# Reshaping a minibinder for an Acidovorax DUF6869 protein

The starting design was a helical minibinder of 64 residues, modelled with its first helix lying across the DUF6869 domain-containing protein from Acidovorax.

Target sequence: MTELDNLVDEWIIGQSHGGVGSEQWKSRQPLMLEVMSLPDGEPELAWQFILAVIARKPPQQVLEILSALLLEDLLTAHGPLFIGRAAQQAAACDVFKKLLGDVWLSSDDTPVWREVYAIAGVEPPFPDGWRGEASERQPLPDA

Starting binder: MTKIEVARRARKVSLQEGIFLTPEETRAIFAGIAEAMEGKEEISEEEADALIDELLERVRRARQ

Here is the predicted structure of the unmutated complex.
């Protein structure tokens, strides 16, 4: 927890001053890159990280970065494992629900992509016909 | 890289550069990807990075 708290607090500082060009990001580069790798390799820690960032009530721009860089990657890599928790968290926390609706997923990324937008109560972000080669030209197999 | 992969990477690059795309700018990014990849299912990572740089430069210029 102390290690997680340090990652969260330092990451928020690193993201709060204009991105990768800022002194705050540059001075924290190893930590910023470590956090970017969590969704694939340490998904449970990534989940805890995401919740801890939200709990700090950071600026909206930090929350948008959290959604696109971490939550989106977590759902891409481990969507089926986390979709039930995402539903419970979105029902309990409006901030999480909004972040969930901001991820950019398609059927090519995870089998639970439709569920993500249903939980968030928004439409998917990509135009029709962008959901991969199969979705544009190939009808679904018989049921 | 498919159009979807290019679009997601473009957004990640934009956010890391401090560019928070509006809905209108997002539509322009999607349109630019569709135009550049017309008739193609995928492009290389090198081609995608060059396209993303061009599209985000268009966003920066339009904001001035």
């Amino acid at each position: 927890m102390t290690e997680l708290d340090n990652l969260v607090d330092e990451w928020i500082i690193g993201q709060s001053h204009g991105g990768v060009g800022s002194e705050q990001w540059k001075s924290r580069q190893p930590l910023m890159l470590e956090v970017m790798s969590l969704p694939d390799g340490e998904p449970e820690l990534a989940w805890q990280f995401i919740l801890a960032v939200i709990a700090r009530k950071p600026p909206q721009q930090v929350l948008e970065i959290l959604s696109a860089l971490l939550l989106e990657d977590l759902l891409t890599a481990h969507g089926p494992l986390f979709i039930g928790r995402a539903a419970q968290q979105a029902a309990a926390c409006d901030v999480f629900k909004k972040l969930l609706g901001d991820v950019w997923l398609s059927s090519d990324d995870t089998p639970v992509w439709r569920e993500v937008y249903a939980i968030a109560g928004v439409e998917p972000p990509f135009p029709d016909g962008w959901r991969g080669e199969a979705s544009e030209r190939q009808p679904l197999p018989d049921a | 890289m498919t159009k979807i992969e290019v679009a997601r990477r473009a957004r990640k690059v934009s956010l890391q550069e401090g560019i928070f795309l509006t809905p209108e700018e997002t539509r322009a990014i999607f349109a630019g990807i569709a135009e550049a990849m017309e008739g193609k299912e995928e492009i290389s990572e090198e081609e995608a990075d060059a396209l993303i740089d061009e599209l985000l430069e268009r966003v920066r210029r339009a904001r001035q």

In the middle of that helix, binder Arg8, Arg11 and Lys12 formed salt bridges with an acidic patch around target Glu72. To one side, binder Lys3 and Ile4, with Thr26, Phe30 and Ile33 from the second helix, covered an aromatic surface made of target Trp104, Phe126 and Trp130. To the other, binder Leu15 and Phe20 rested against target Glu64 and Ile65.

All structures and outcomes here were computed, with a prediction rather than an experiment deciding each comparison. Each step made one or two replacements in the incumbent, the best design up to that point.

## The first helix and the binder's loops

Step 1 changed binder Ala7 to Arg, and predicted binding became far weaker. The alanine, in the first helix, had only grazed target Trp104, Phe126 and Trp130, and with arginine the binder could not be placed reliably. A long, charged side chain probably did not fit so close to those rings. Ala7 stayed.

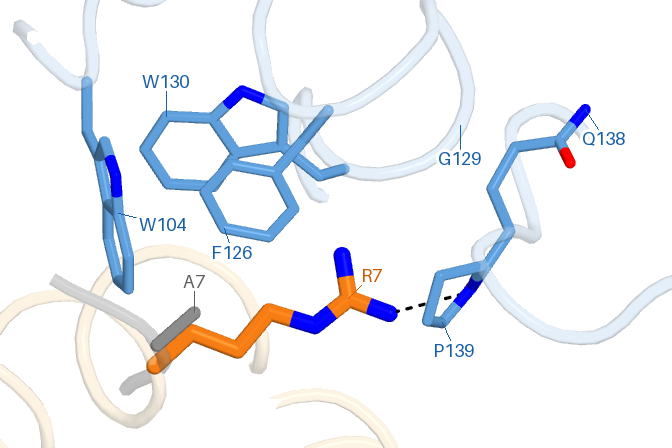
Binder Ala7 to Arg, with the old side chain in gray, the new one in orange, and target residues including Trp104, Phe126 and Trp130 in blue. The close-ups each come from a single predicted structure, whose polar contacts are dashed; the text follows the consensus of the predictions, so the two can differ.

In step 2, binder Glu41 to Lys left predicted affinity about the same. This loop glutamate had been near the similarly charged target Glu133, while lysine found no lasting partner. Any repulsion there apparently mattered little, and the incumbent was retained.

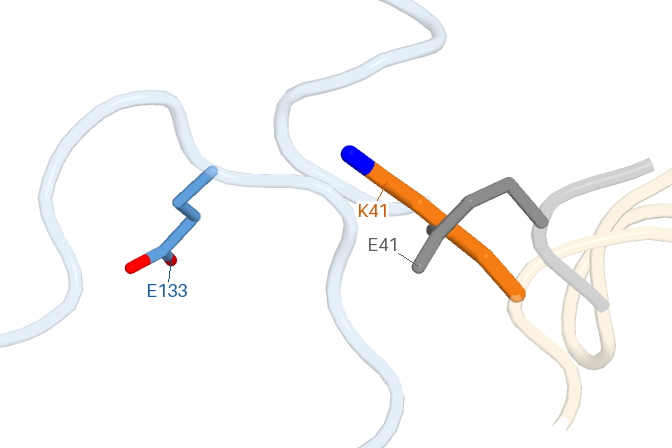
Binder Glu41 to Lys, shown with target Glu133.

Step 3 took another loop residue, binder Phe20, to Lys. Predicted affinity fell. The ring had lain against target Gln61, Glu64 and Ile65, whereas lysine reached only Glu64, forming a salt bridge. An exposed ion pair competes with water, and this one seemingly could not make up for the ring's broad contact. Phe20 was kept.

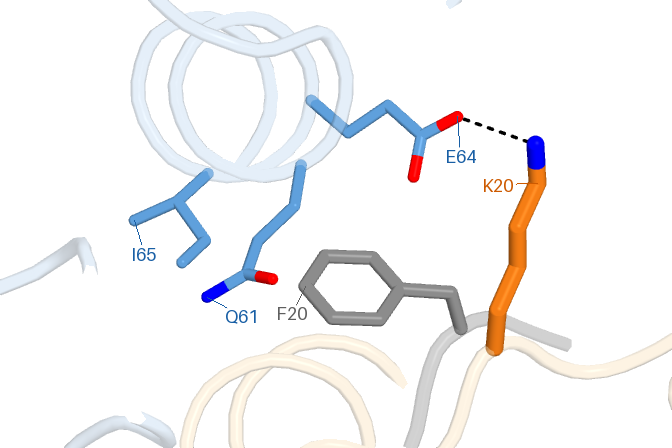
Binder Phe20 to Lys beside target Gln61, Glu64 and Ile65.

Replacing binder Gly18 with Leu in step 4 weakened predicted binding. Leucine made contact with the target's own Gly18, but binder Arg8 lost touch with target Trp104 and Phe126, and binder Lys12 lost its salt bridge to target Glu72. Glycine may have allowed a loop shape that seated the neighbouring helix well, and it remained.

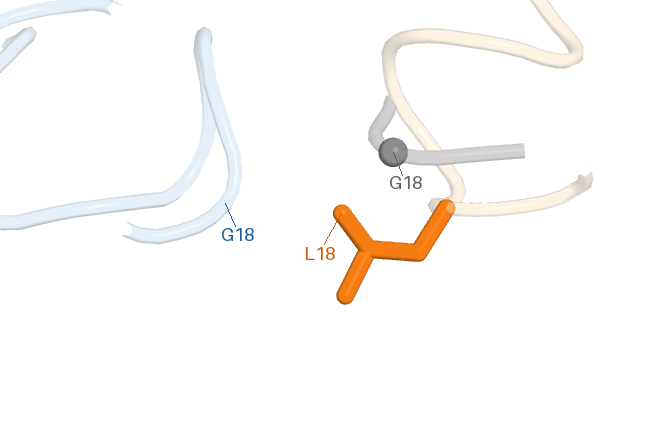
Binder Gly18 to Leu, next to the target's Gly18.

## Facing the acidic patch

Step 5 combined binder Lys3 to Arg with Arg11 to Met, and predicted affinity fell sharply. Lys3 had leaned on target Trp130. Arg11 had touched target Ala68 and Trp104, paired with Glu72 and donated a hydrogen bond to the backbone of Asp102. The variant had no dependable bound arrangement and was dropped. Methionine's inability to make those polar bonds was a likely cause, though this step did not separate the replacements.

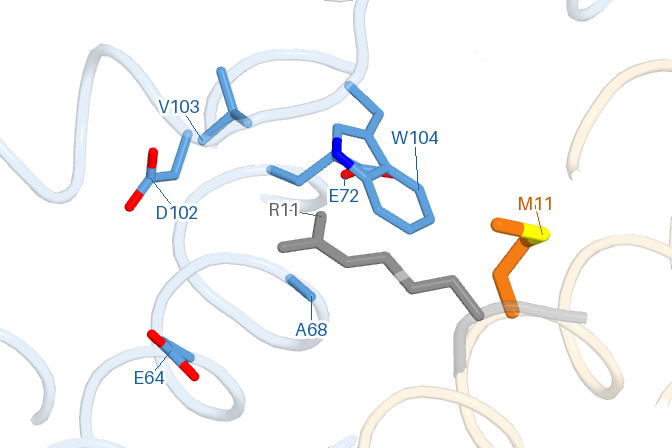
Binder Arg11 to Met among target residues including Glu72, Asp102 and Trp104.

Binder Ala7 to Trp and Arg8 to Glu came together in step 6. Predicted binding was much weaker, and the binder's position became uncertain. Arg8 had formed salt bridges with target Glu72 and Asp109, both of which should repel a glutamate, while tryptophan may have crowded the aromatic surface beside Ala7. Either could explain the result, and neither was kept.

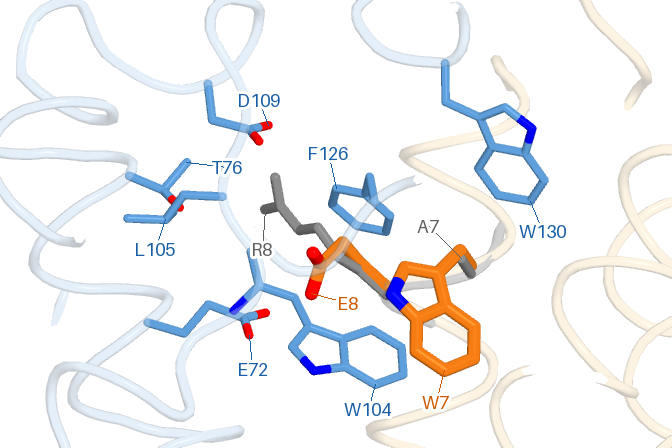
Binder Arg8 to Glu and Ala7 to Trp, laid onto the earlier design's pose near target Glu72, Trp104, Asp109, Phe126 and Trp130.

## The flanks and the second helix

With binder Phe20 to Leu and Glu41 to Gln, step 7 lowered predicted affinity. Leucine held on to target Gln61 but gave up Glu64 and Ile65, and glutamine made no persistent contact. Since lysine at binder position 41 had been neutral, losing the ring was the likelier cause. The incumbent stood.

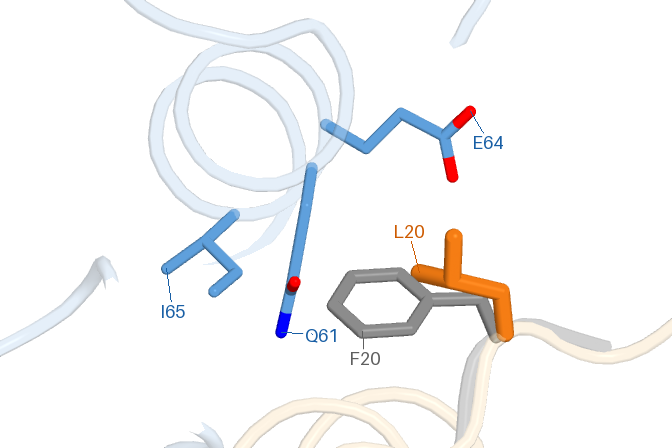
Binder Phe20 to Leu, with target Gln61, Glu64 and Ile65.

Step 8 changed binder Glu5 to Asp in the first helix and Val59 to Ile in the third. Predicted binding was stronger, and this variant became the incumbent. Neither original residue had engaged the target consistently, nor did Ile59, while Asp5 sat near a like charge, target Asp109. These contacts did not explain the gain or show which replacement produced it.

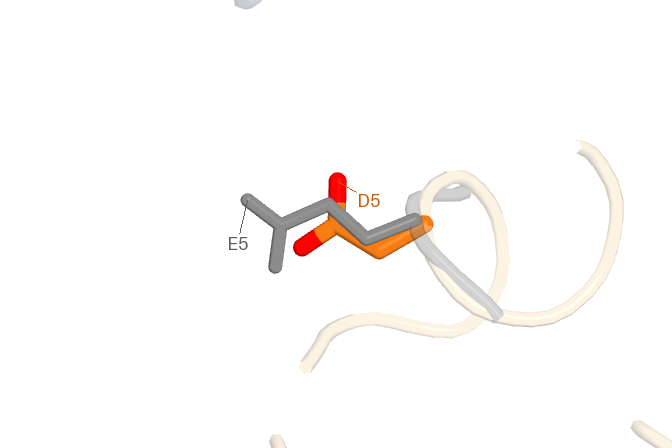
Binder Glu5 to Asp, with no target residue close enough to be drawn.

In step 9, binder Leu15 to Val and Phe30 to Gln brought a steep fall in predicted affinity. Leucine had sat against target Glu64 and Ile65, but the shorter valine only brushed Ile65, Ala68 and Leu69. Glutamine preserved the phenylalanine's contacts with target Phe126, Pro127 and Trp130 but lost Trp104. Nonpolar contact thus thinned on both flanks, and either loss may have been responsible. The pair was discarded.

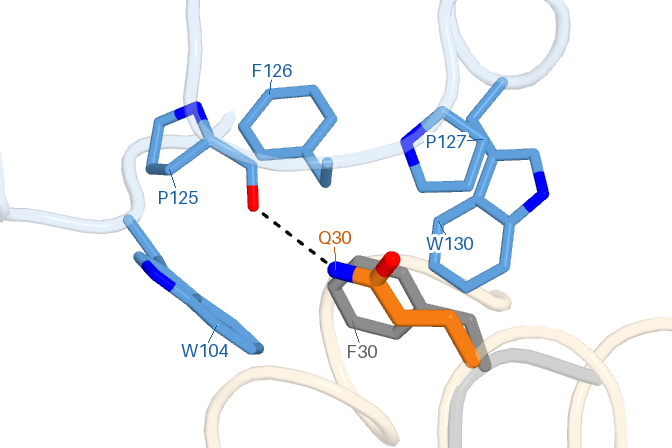
Binder Phe30 to Gln, with target Trp104, Pro125, Phe126, Pro127 and Trp130.

Step 10 switched binder Arg27 to Glu on the second helix, and predicted affinity rose. Neither side chain had a stable contact with the target, so the interface offered no direct explanation. A changed charge balance within the binder was one possibility. Glu27 joined Asp5 and Ile59 in the incumbent.

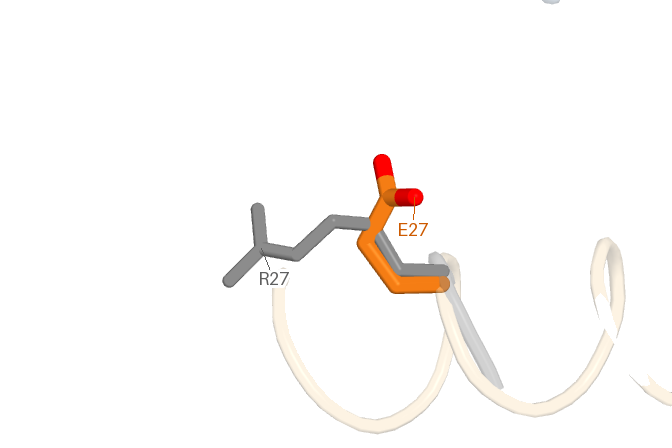
Binder Arg27 to Glu, with no target residue near enough to appear.

## Around the aromatic surface

Step 11 paired binder Lys3 to Glu with Ala7 to Phe. Predicted binding weakened greatly, so the incumbent was unchanged. Glutamate gave up the lysine's contact with target Trp130 and merely skimmed Gly132. Phenylalanine met target Phe126 and Trp130, but the binder shifted and its Arg8 lost a hydrogen bond to target Thr76. Crowding would fit all the larger residues tried at binder position 7, although only arginine was tested alone.

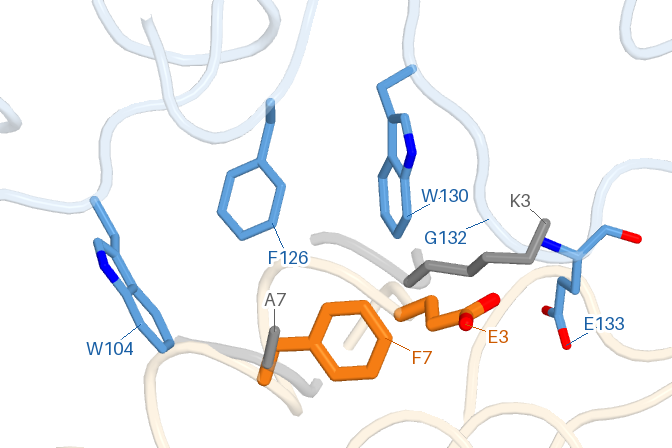
Binder Ala7 to Phe and Lys3 to Glu near target Trp104, Phe126, Trp130, Gly132 and Glu133.

For step 12, binder Ile4 went to Glu and the loop residue Leu21 to Pro. Predicted affinity rose, and both were carried forward. Glu4 retained the isoleucine's contacts with target Ser106, Phe126 and Trp130, though not Arg131. Despite lying near target Asp108, it added hydrogen bonds to the backbone and side chain of target Ser107. Binder Asp5 also gained a hydrogen bond to target Ser106, while binder Arg8 lost its salt bridge to target Asp109.

Binder position 21 made no regular target contact before or after, but proline may have stiffened its loop. The gain could have come from that, from the new hydrogen bonds, or from both.

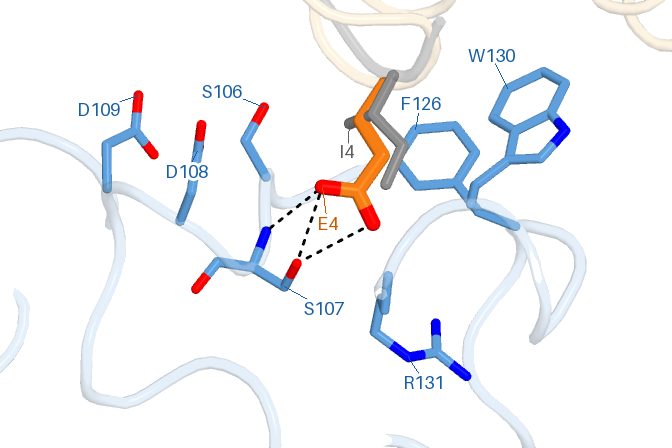
Binder Ile4 to Glu beside target residues including Ser106, Ser107, Asp108, Phe126 and Trp130.

Binder Phe20 to Met and Ile33 to Ala, in step 13, made predicted binding far weaker. Methionine reached target Gln61 and Glu64 but not Ile65, and alanine lost the isoleucine's contact with target Trp130. The hydrogen bonds from binder Glu4 and Asp5 to the target serines also disappeared. Trimming both ends of the interface may have loosened the whole fit, and the variant was set aside.

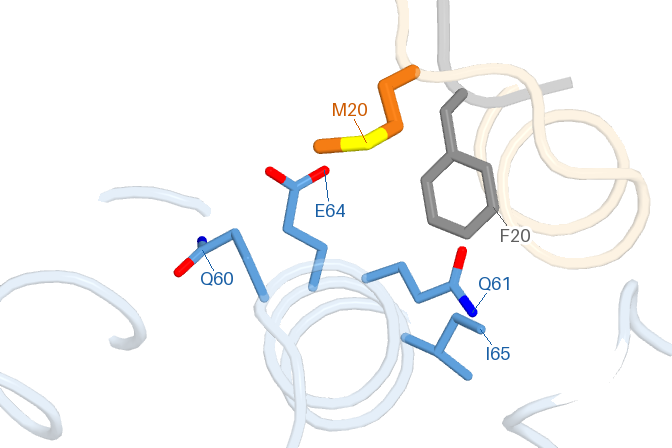
Binder Phe20 to Met, with target Gln60, Gln61, Glu64 and Ile65.

## Along the first helix

Step 14 introduced binder Asp5 to Met and Glu17 to His, with little change in predicted affinity. Methionine lay against target Asp108 and Asp109 in place of the aspartate's hydrogen bond to Ser106. Histidine met target Val20, whereas glutamate had just grazed target Gly18. Binder Thr2 gained a hydrogen bond to target Asp108, but binder Arg8 lost salt bridges to target Glu72 and Asp73. Gains and losses seemed to cancel, and the incumbent stayed.

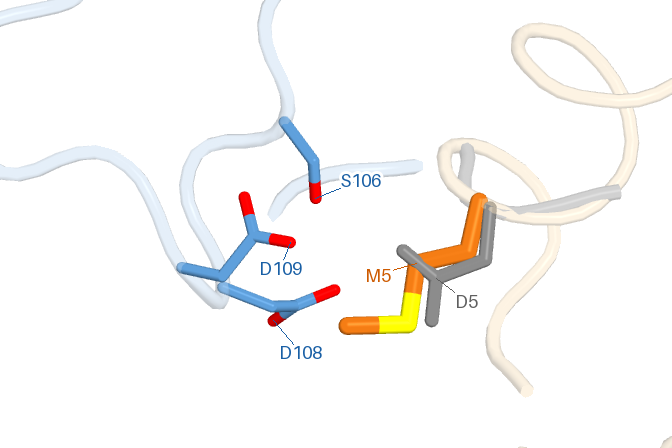
Binder Asp5 to Met near target Ser106, Asp108 and Asp109.

In step 15, binder Arg11 to Ala was the only replacement. Predicted affinity fell steeply, and no reliable placement emerged. A methyl group could not reproduce the arginine's salt bridge to target Glu72, its hydrogen bond to the Asp102 backbone or its reach along Trp104. This suggested that losing Arg11 could by itself have accounted for step 5. The arginine was retained.

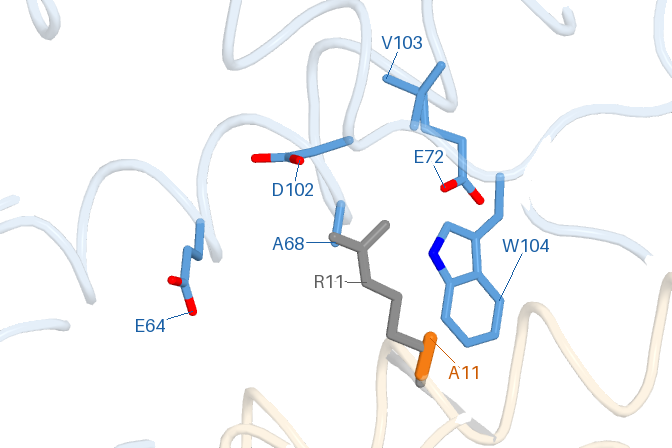
Binder Arg11 to Ala among target residues including Ala68, Glu72, Asp102 and Trp104.

Step 16 changed binder Gln16 to Leu, and predicted binding was essentially unchanged. Both residues touched target Val20 and Leu69, and leucine also reached Met36. The hydrogen bond to target Val20 ran from backbone to backbone and survived, which may explain the tolerance. The incumbent kept its glutamine.

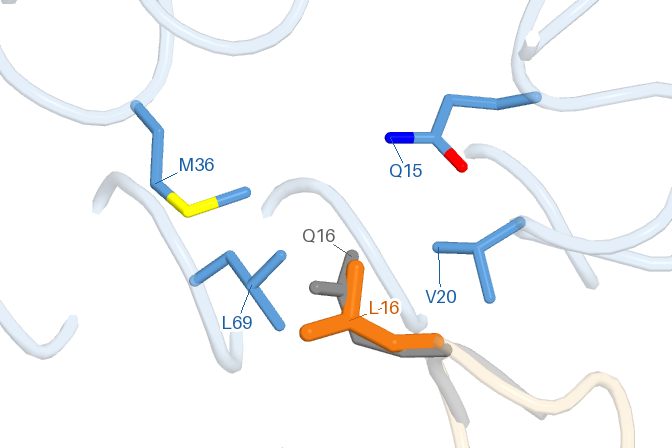
Binder Gln16 to Leu, with target Gln15, Val20, Met36 and Leu69.

## The whole interface

The best design overall was the incumbent from step 12, carrying Ile4 to Glu, Glu5 to Asp, Leu21 to Pro, Arg27 to Glu and Val59 to Ile. Its predicted binding was far stronger than that of the starting design, and its interface was modelled with confidence.

Final binder: MTKEDVARRARKVSLQEGIFPTPEETEAIFAGIAEAMEGKEEISEEEADALIDELLERIRRARQ

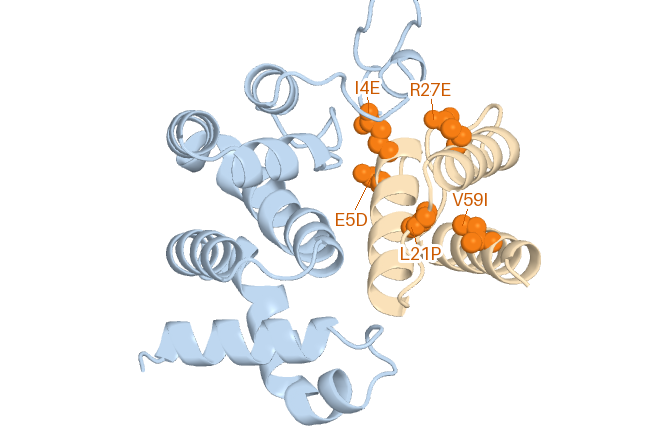
The whole final complex, with the target in pale blue, the binder in pale orange and the side chains that differ from the start as orange spheres.

The predictions favored a binder that presented basic side chains to target Glu72 and Asp73. The evidence was clearest for binder Arg11, since Arg8 was changed only in a pair and Lys12 was never varied. They also favored a small residue at binder position 7, glycine at 18, and a phenylalanine at 20 spanning target Gln61, Glu64 and Ile65. Sizeable nonpolar side chains at binder positions 15, 30 and 33 appeared to carry the flanks, judging from paired replacements.

Acidic residues at binder positions 4 and 5, hydrogen bonded to target Ser107 and Ser106, accompanied gains in predicted affinity, as did replacements away from the interface. Of these, only Glu27 was tested alone. The changes to avoid, by these predictions, were adding bulk at binder position 7, removing the central arginines, and making the flanking nonpolar residues smaller or more polar.